How can a small helical protein cover exposed leucines while accommodating the charged side chains right beside them? That is the problem posed by this site on a PID domain-containing protein from Bilateria, where a helix bearing leucine, serine, glutamate and arginine lies near a short strand. All structures and binding effects described here are computed, and none is measured.

Target sequence: MGRSPNTTKESRHEKLGEGWNENKEAVKDGITFHMKYLGSTLVEEEEDSQSYGDGVITKALQSVIAMAKSSGKKLPKVALTVSAKGIQICDMSNKQVLDEISIYRISFCSADKNFDKVFAFMARNSVNETMECHAYLCDKPKIVSRTSLLLERIILP

Starting minibinder, 67 residues: SEEEKRRRKMLYIAKLTMDYAKDMKLSRRDRRRIERKYRRFMRAFEAGSEDAREALLELIDLVLEFL

Here is the predicted structure of the unmutated complex.
């Protein structure tokens, strides 16, 4: 007995494994992960829009991480919700919805081995259709794995 | 072509799923279950069978139970 509230933070990053089959319906309402926003950057889209795999977004991630470090600013804590509708980003400090990315704009996500705590996804900008890399820092590589595989499950063609 | 793009994505997702499974602490039985699902997917995928998509979903869903 005598558990501190801080040790329950693991329940806030719900483990998908237990009861996944019963929790598939929850994808309609979304599954929320807590992360820190690293940044976003434009990605040149040539014939390489067909390229997938480890390392594909490494340069984009290096750029985003470098910009975040050079800014010296504390990374915003966000609640990232993955659902059948796409991704919703809420600021955890004030609960404002910061962004909503439609499932139809999301091309793929990645768990780059060079940055195993970085969750990133590629999505077209809704205004000009340029390809963007959106990157988030997670506490543990497991969170990247969960979020990435869940998202790929939802967008599977 | 769009079909080639779709096939490349399916293969990427299958490999990604198996990469995540490698990093997990799984029993030998559970690892064999995952490997069987992957082989079923690969057989259907290489044969060009319409069963490949469903086999991939089953692989993903099994791995998600452990994440």
């Amino acid at each position: 007995m005598g558990r501190s509230p801080n040790t329950t933070k693991e329940s806030r990053h719900e483990k998908l494994g237990e009861g996944w089959n019963e929790n598939k319906e929850a994808v309609k309402d979304g599954i929320t992960f807590h992360m820190k926003y690293l940044g976003s950057t434009l990605v040149e889209e040539e014939e390489d829009s067909q390229s997938y795999g480890d390392g594909v977004i490494t340069k984009a991630l290096q750029s985003v991480i470098a910009m975040a470090k050079s800014s010296g600013k504390k990374l915003p804590k966000v609640a990232l919700t993955v659902s059948a509708k796409g991704i919703q980003i809420c600021d955890m400090s004030n609960k404002q919805v910061l962004d909503e990315i439609s499932i139809y704009r999301i091309s793929f996500c990645s768990a780059d081995k060079n940055f195993d705590k970085v969750f990133a996804f590629m999505a077209r900008n809704s205004v000009n259709e340029t390809m963007e890399c959106h990157a988030y820092l997670c506490d543990k590589p497991k969170i990247v794995s969960r979020t990435s595989l869940l998202l790929e499950r939802i967008i599977l063609p | 072509s769009e079909e080639e793009k779709r096939r490349r994505k399916m293969l990427y997702i299958a490999k990604l799923t198996m990469d995540y499974a490698k990093d997990m602490k799984l029993s030998r039985r559970d690892r064999r279950r995952i490997e069987r699902k992957y082989r079923r997917f690969m057989r259907a995928f290489e044969a060009g069978s319409e069963d490949a998509r469903e086999a991939l979903l089953e692989l993903i869903d099994l791995v998600l139970e452990f994440l």

The binder meets the site mainly through its first and third helices. Each variant is made from the template, meaning the best design so far, and is compared with it. Target residues are always identified as such, and all others belong to the binder.

Problem 1. How does predicted binding shift, if at all, with R to I at position 53 and L to D at position 56?

Solution. It hardly shifts, and the starting design remains the template. In helix 3, R53 gives up a hydrogen bond to the backbone of target P157, while I53 rests against target L156. D56 touches that same leucine, as L56 does, and L57 gains contact with target P157. The added packing may offset the lost bond.

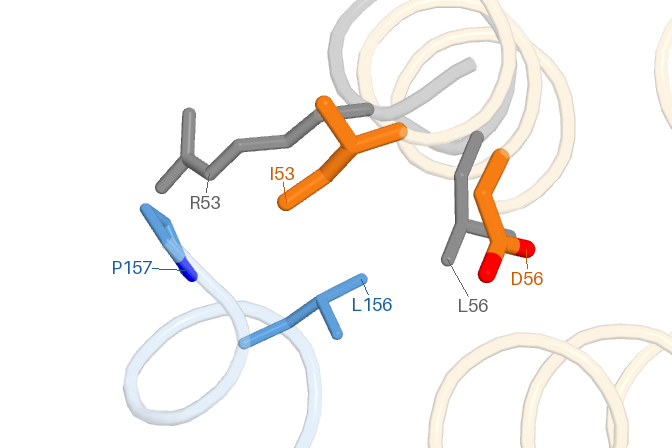
R to I at position 53 and L to D at position 56 near target L156 and P157, with old side chains gray, new ones orange and target residues blue. Here and below, any dashes link polar atoms that lie close in one sampled model; the description keeps to bonds found in a majority of the models.

Problem 2. Verdict on R to P at position 53 and D to N at position 61?

Solution. Detrimental, by prediction, so the template stands. P53 makes no lasting target contact, and proline generally suits helices poorly. Further along helix 3, D61 forms salt bridges with target K24 and R153, and both packs against and hydrogen-bonds to target W20. Neutral N61 has only a hydrogen bond to target R153. Either substitution could account for the decline.

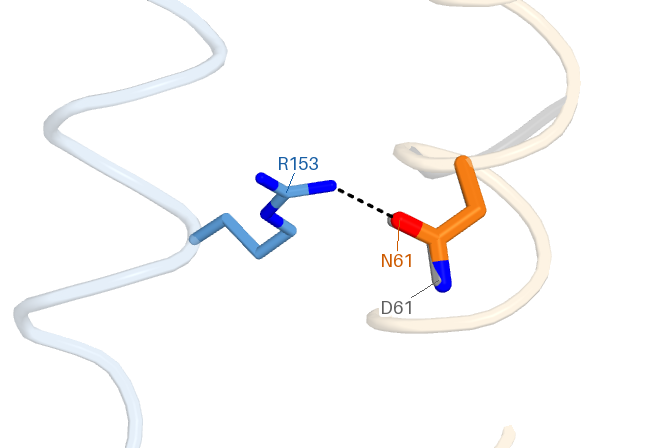
D to N at position 61 beside target R153, with the old binder laid onto the new pose.

Problem 3. What do Y to L at position 20 and L to H at position 67 do to the interaction?

Solution. They are predicted to loosen it greatly, and both are dropped. Y20 in helix 1 spans target A111, S145, S148 and L149, whereas the smaller leucine reaches only target S145 and L149. At the binder's end, L67 lies against target S145, R146 and L149 and makes backbone hydrogen bonds with target L16 and G17. The more polar histidine retains only target R146. Together the substitutions seem to uncover much of one patch.

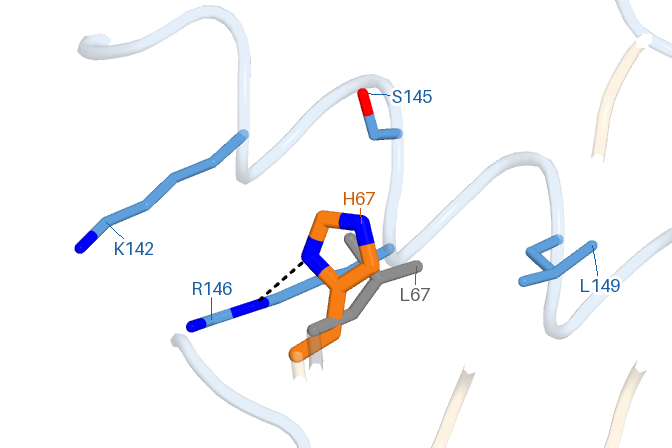
L to H at position 67, with target K142, S145, R146 and L149.

Problem 4. Can you tell how binding shifts with Y to R at position 12 and I to V at position 13?

Solution. Predicted binding shifts upward, and this variant becomes the template. In helix 1, Y12 contacts target Y52 and G53 and hydrogen-bonds to the backbone of target C109, while R12 only grazes target Y52 and F108. V13 keeps the isoleucine's contact with target E152 and adds target L156. The smaller side chain may seat better, but with so much lost at position 12, the contacts do not readily explain the gain.

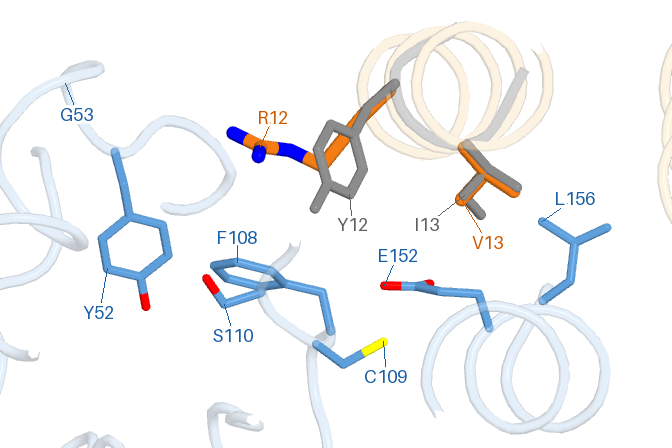
Y to R at position 12 and I to V at position 13, with target Y52, G53, F108, C109, E152 and L156.

Problem 5. Verdict on D to E at position 19 and L to V at position 57?

Solution. Neutral in the prediction, so neither is kept. D19 in helix 1 has no steady partner, and the longer glutamate just brushes target K113. In helix 3, shortening L57 preserves contact with target R153 but loses target L156, a contact that appears dispensable here.

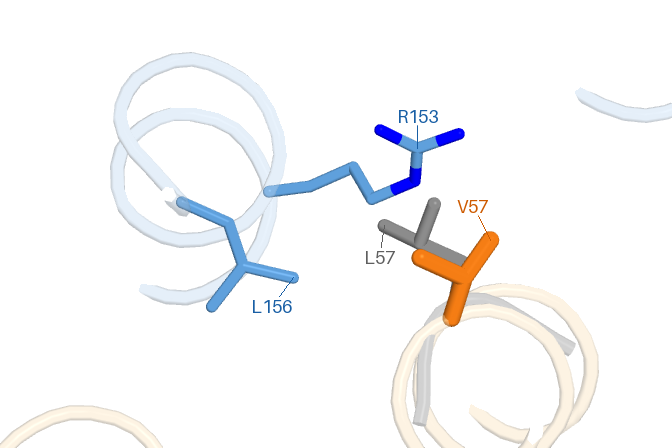
L to V at position 57, with target R153 and L156.

Problem 6. What do Y to R at position 20 and L to Q at position 64 do to the interaction?

Solution. They loosen the modelled interaction, and the template stays. R20 hydrogen-bonds to target S145 and S148 and still meets target L149, but lacks the ring's packing against target A111 and S148. In helix 3, Q64 trades the leucine's contacts with target W20 and L149 for a hydrogen bond to the backbone of target R146. I60 also loses target L149. The new polar bonds apparently fail to repay the lost packing.

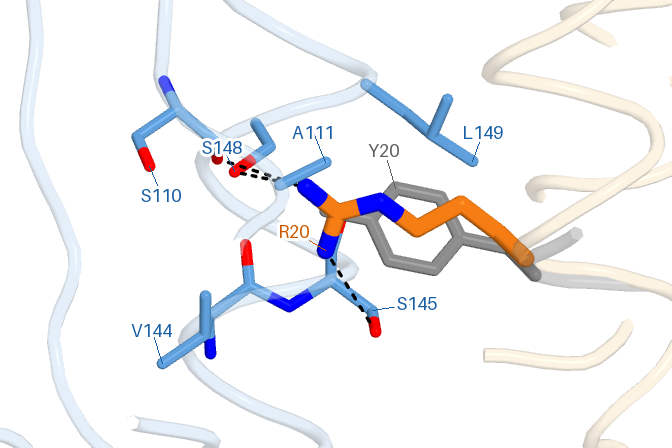
Y to R at position 20, with target A111, S145, S148 and L149.

Problem 7. How does binding shift, if at all, with F to Y at position 66 and L to I at position 67?

Solution. No real shift is predicted, and the template is unchanged. Either ring at the end of helix 3 only skims the target. I67 keeps target S145 and R146, loses target L149 and gains a backbone hydrogen bond with target R146. A similar aliphatic side chain thus seems acceptable at the terminus.

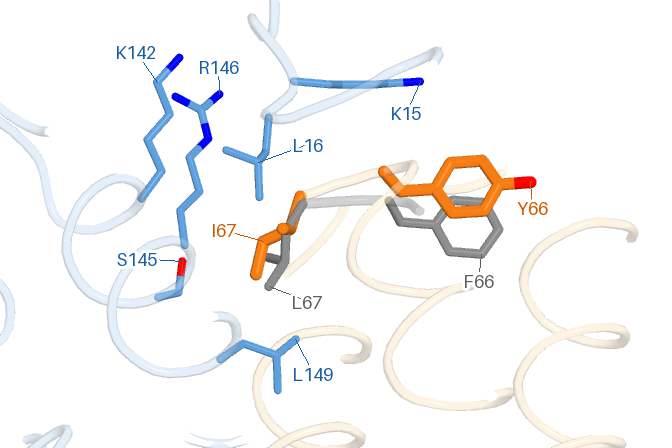
L to I at position 67 and F to Y at position 66, with target K15, L16, K142, S145, R146 and L149.

Problem 8. Verdict on K to R at position 9 and L to M at position 16?

Solution. Neutral, as computed, and neither is carried forward. R9 preserves the lysine's hydrogen bond to the backbone of target S107 and its contact with target P157, adding a salt bridge to target E152 and packing against target I155. Two turns along helix 1, M16 exchanges target A111 for target L149 while keeping target E152. Extra contacts need not improve a design.

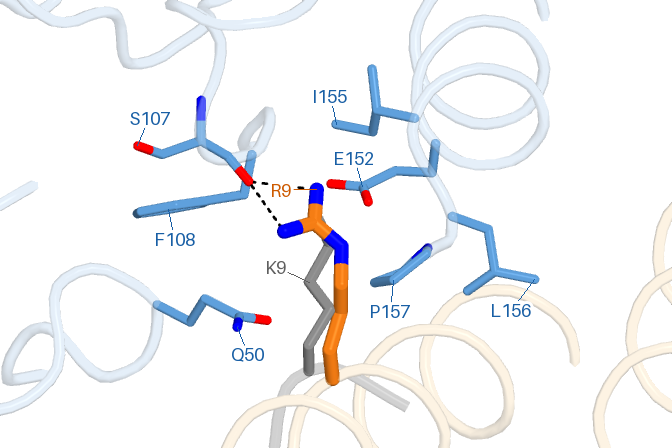
K to R at position 9, with target S107, E152, I155 and P157.

Problem 9. What do V to T at position 13 and F to Y at position 66 do to the interaction?

Solution. Nothing notable: the predicted interaction holds, as does the template. Threonine resembles valine in shape and stays against target L156, while hydrogen-bonding to target E152 where valine simply packs. Y66 remains peripheral. Elsewhere, R12 gains a hydrogen bond to the backbone of target C109 and Y20 loses target L149, changes that may cancel.

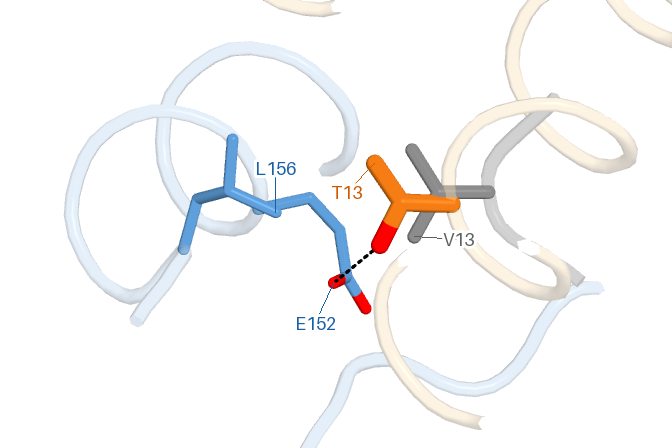
V to T at position 13, with target E152 and L156.

Problem 10. Can you tell how binding shifts with R to T at position 53 and L to E at position 64?

Solution. Predicted binding shifts sharply downward, and the variant is set aside. T53 loses the arginine's hydrogen bonds to the backbone of target L156 and P157. E64 keeps target L149 and forms a salt bridge with target R153, but leaves target W20. Meanwhile L57 loses target R153, I60 loses target L149, and K9 switches its hydrogen bond from target S107 to target I155. A second carboxylate near D61 may disturb the packing, though its effect is not isolated.

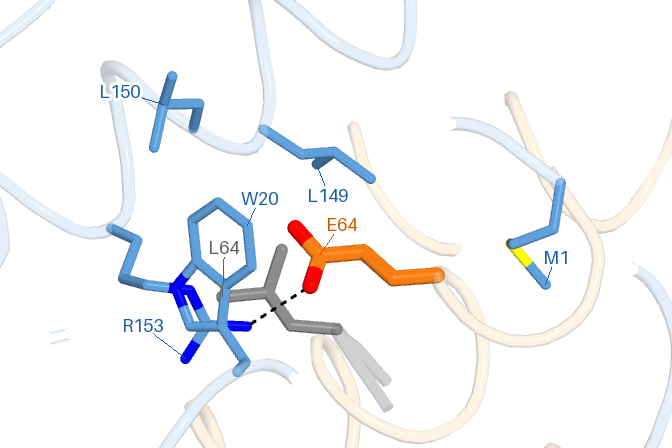
L to E at position 64, with target W20, L149, L150 and R153.

Problem 11. Verdict on A to L at position 44 and R to M at position 53?

Solution. The prediction is neutral, so the template stands. Position 44 in helix 2 makes no steady target contact with either side chain. M53 replaces the arginine's hydrogen bonds with packing against target L156. As with isoleucine earlier, a sizeable nonpolar residue seems an adequate substitute.

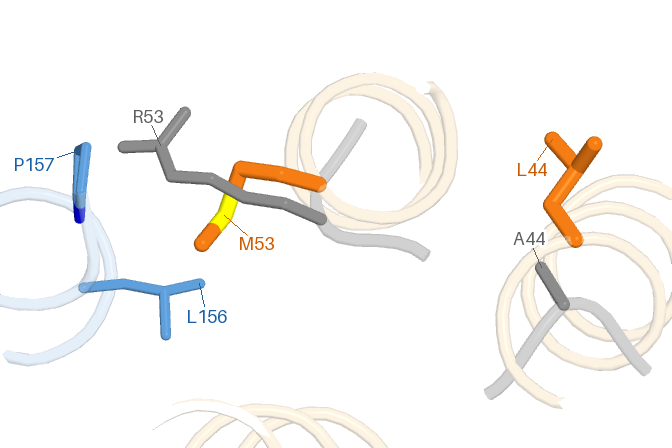
R to M at position 53 and A to L at position 44, with target L156 and P157.

Problem 12. What do I to T at position 60 and D to H at position 61 do to the interaction?

Solution. They loosen it severely in the model, and neither is kept. T60 retains contact with target L149 and R153, even adding a hydrogen bond to the latter. H61, however, loses the salt bridges to target K24 and R153 and the contact with target W20. The binder shifts position, and L64 also leaves target W20. Removing the negative charge is a plausible cause, consistent with the asparagine variant, although threonine's polarity may contribute.

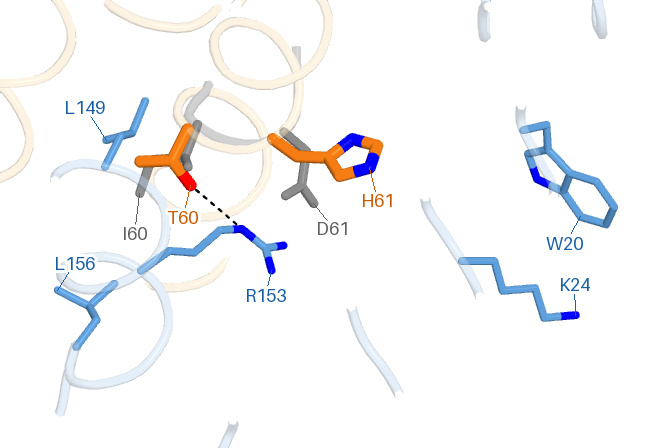
D to H at position 61 and I to T at position 60, with target W20, K24, L149 and R153.

Problem 13. How does binding shift, if at all, with R to Y at position 6 and I to F at position 60?

Solution. It is predicted to fall steeply, and the template stays. Y6 in helix 1 adds target L156 to its contact with target P157, and F60 reaches target E152 as well as target L149 and R153. Yet V13 loses target E152, T17 loses target L149, and K9 moves its hydrogen bond from target S107 to target I155. One or both rings may crowd helix 1 out of its seat.

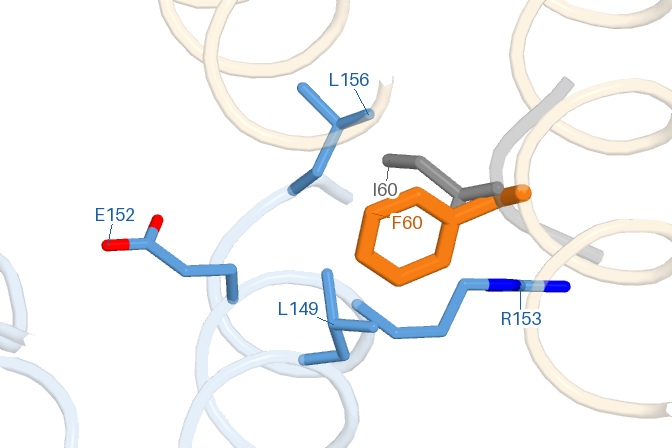
I to F at position 60, with target L149, E152, R153 and L156.

Problem 14. Verdict on K to T at position 5 and L to W at position 64?

Solution. Neutral for predicted binding, so neither is adopted. Position 5 in helix 1 touches target Q50 either way. W64 keeps target L149, leaves target W20 and hydrogen-bonds to the backbone of target R146. L16 gains contact with target L149 as I60 loses it. Position 64 appears to have room for bulk.

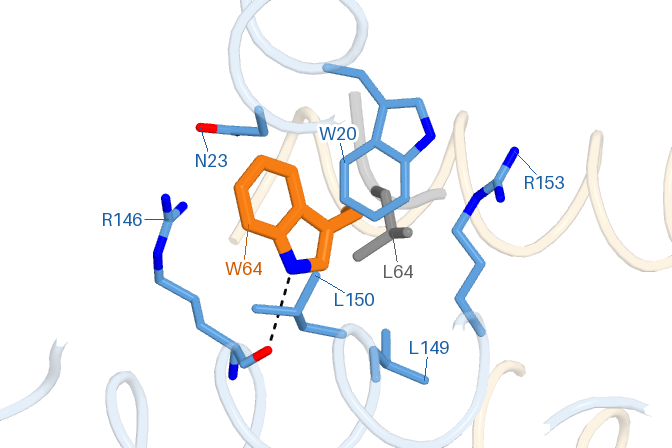
L to W at position 64, with target W20, R146, L149, L150 and R153.

Problem 15. What do I to V at position 60 and L to M at position 64 do to the interaction?

Solution. Little, by computation, and the template is retained. The shorter V60 keeps target R153 but no longer reaches target L149. Flexible M64 maintains target W20 and L149 and adds target L150, perhaps compensating for its smaller neighbor.

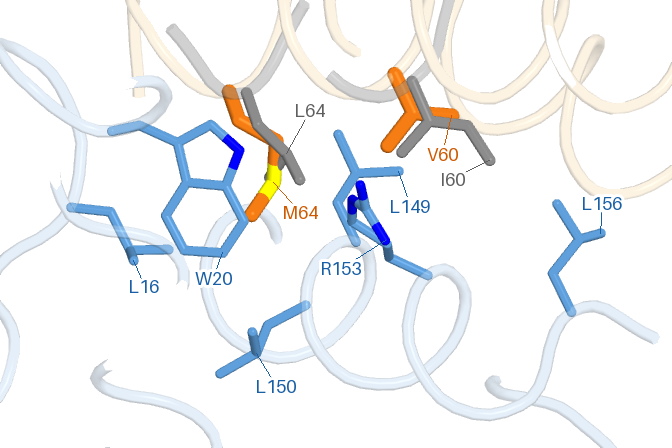
L to M at position 64 and I to V at position 60, with target W20, L149, L150 and R153.

Problem 16. Can you tell how binding shifts with M to L at position 24 and L to R at position 64?

Solution. It shifts upward in the prediction, and this variant becomes the template. Position 24 lies in a loop, without steady target contact before or after. R64 keeps target L149, presumably through its aliphatic stem, but leaves target W20 and brings a positive charge near target R153. D61 gains packing against target R153 while losing target W20 and K24. These contacts do not explain the improvement, and neither substitution can be credited alone.

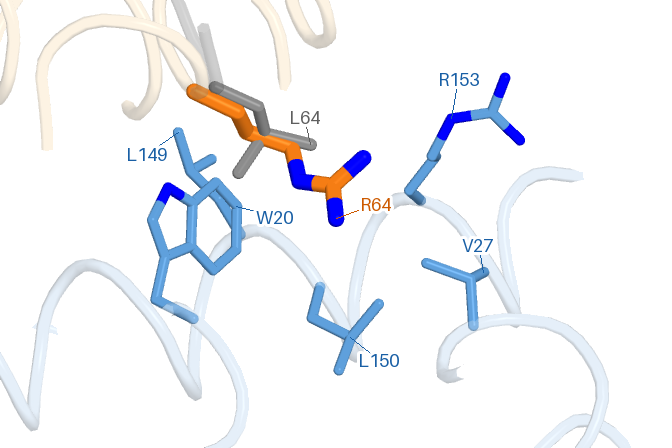
L to R at position 64, with target W20, V27, L149, L150 and R153.

This variant is the best overall and is predicted to bind far better than the starting design. It carries Y to R at position 12, I to V at position 13, M to L at position 24 and L to R at position 64.

Final sequence: SEEEKRRRKMLRVAKLTMDYAKDLKLSRRDRRRIERKYRRFMRAFEAGSEDAREALLELIDLVREFL

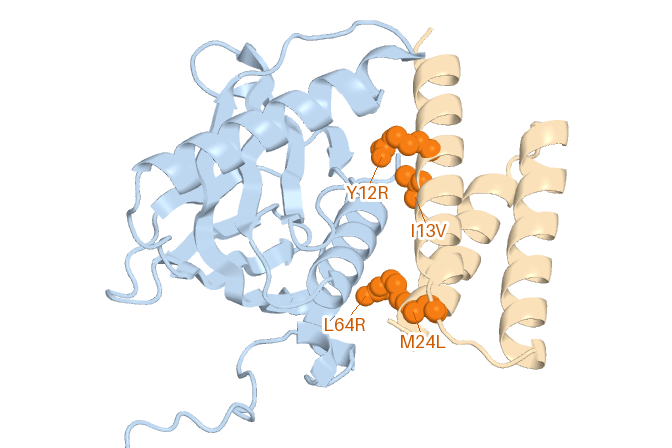
The whole final complex, with the target pale blue, the binder pale orange and side chains that differ from the start as orange spheres.

The predictions favor a binder that covers the target's leucines with nonpolar surface and pairs with the charges beside them. L16, T17, Y20, R64 and L67 surround target L149, while V13, L56 and L57 cover target L156. In the final model, D61 forms a salt bridge with target R153 and R12 with target E152, and K9 and R53 hydrogen-bond to the target's backbone.

Because substitutions come in pairs, preferences at single positions are inferences. The predictions favor tyrosine at binder position 20, aspartate at 61, isoleucine or valine at 60, and leucine or isoleucine at 67. They accept lysine or arginine at 9, a small branched residue at 13, and arginine, isoleucine or methionine at 53. Position 64 accommodates leucine, methionine or tryptophan, with arginine in the best design. They disfavor variants that remove the ring at 20 or the charge at 61, or that place phenylalanine or threonine at 60, proline or threonine at 53, glutamate or glutamine at 64, or histidine at 67.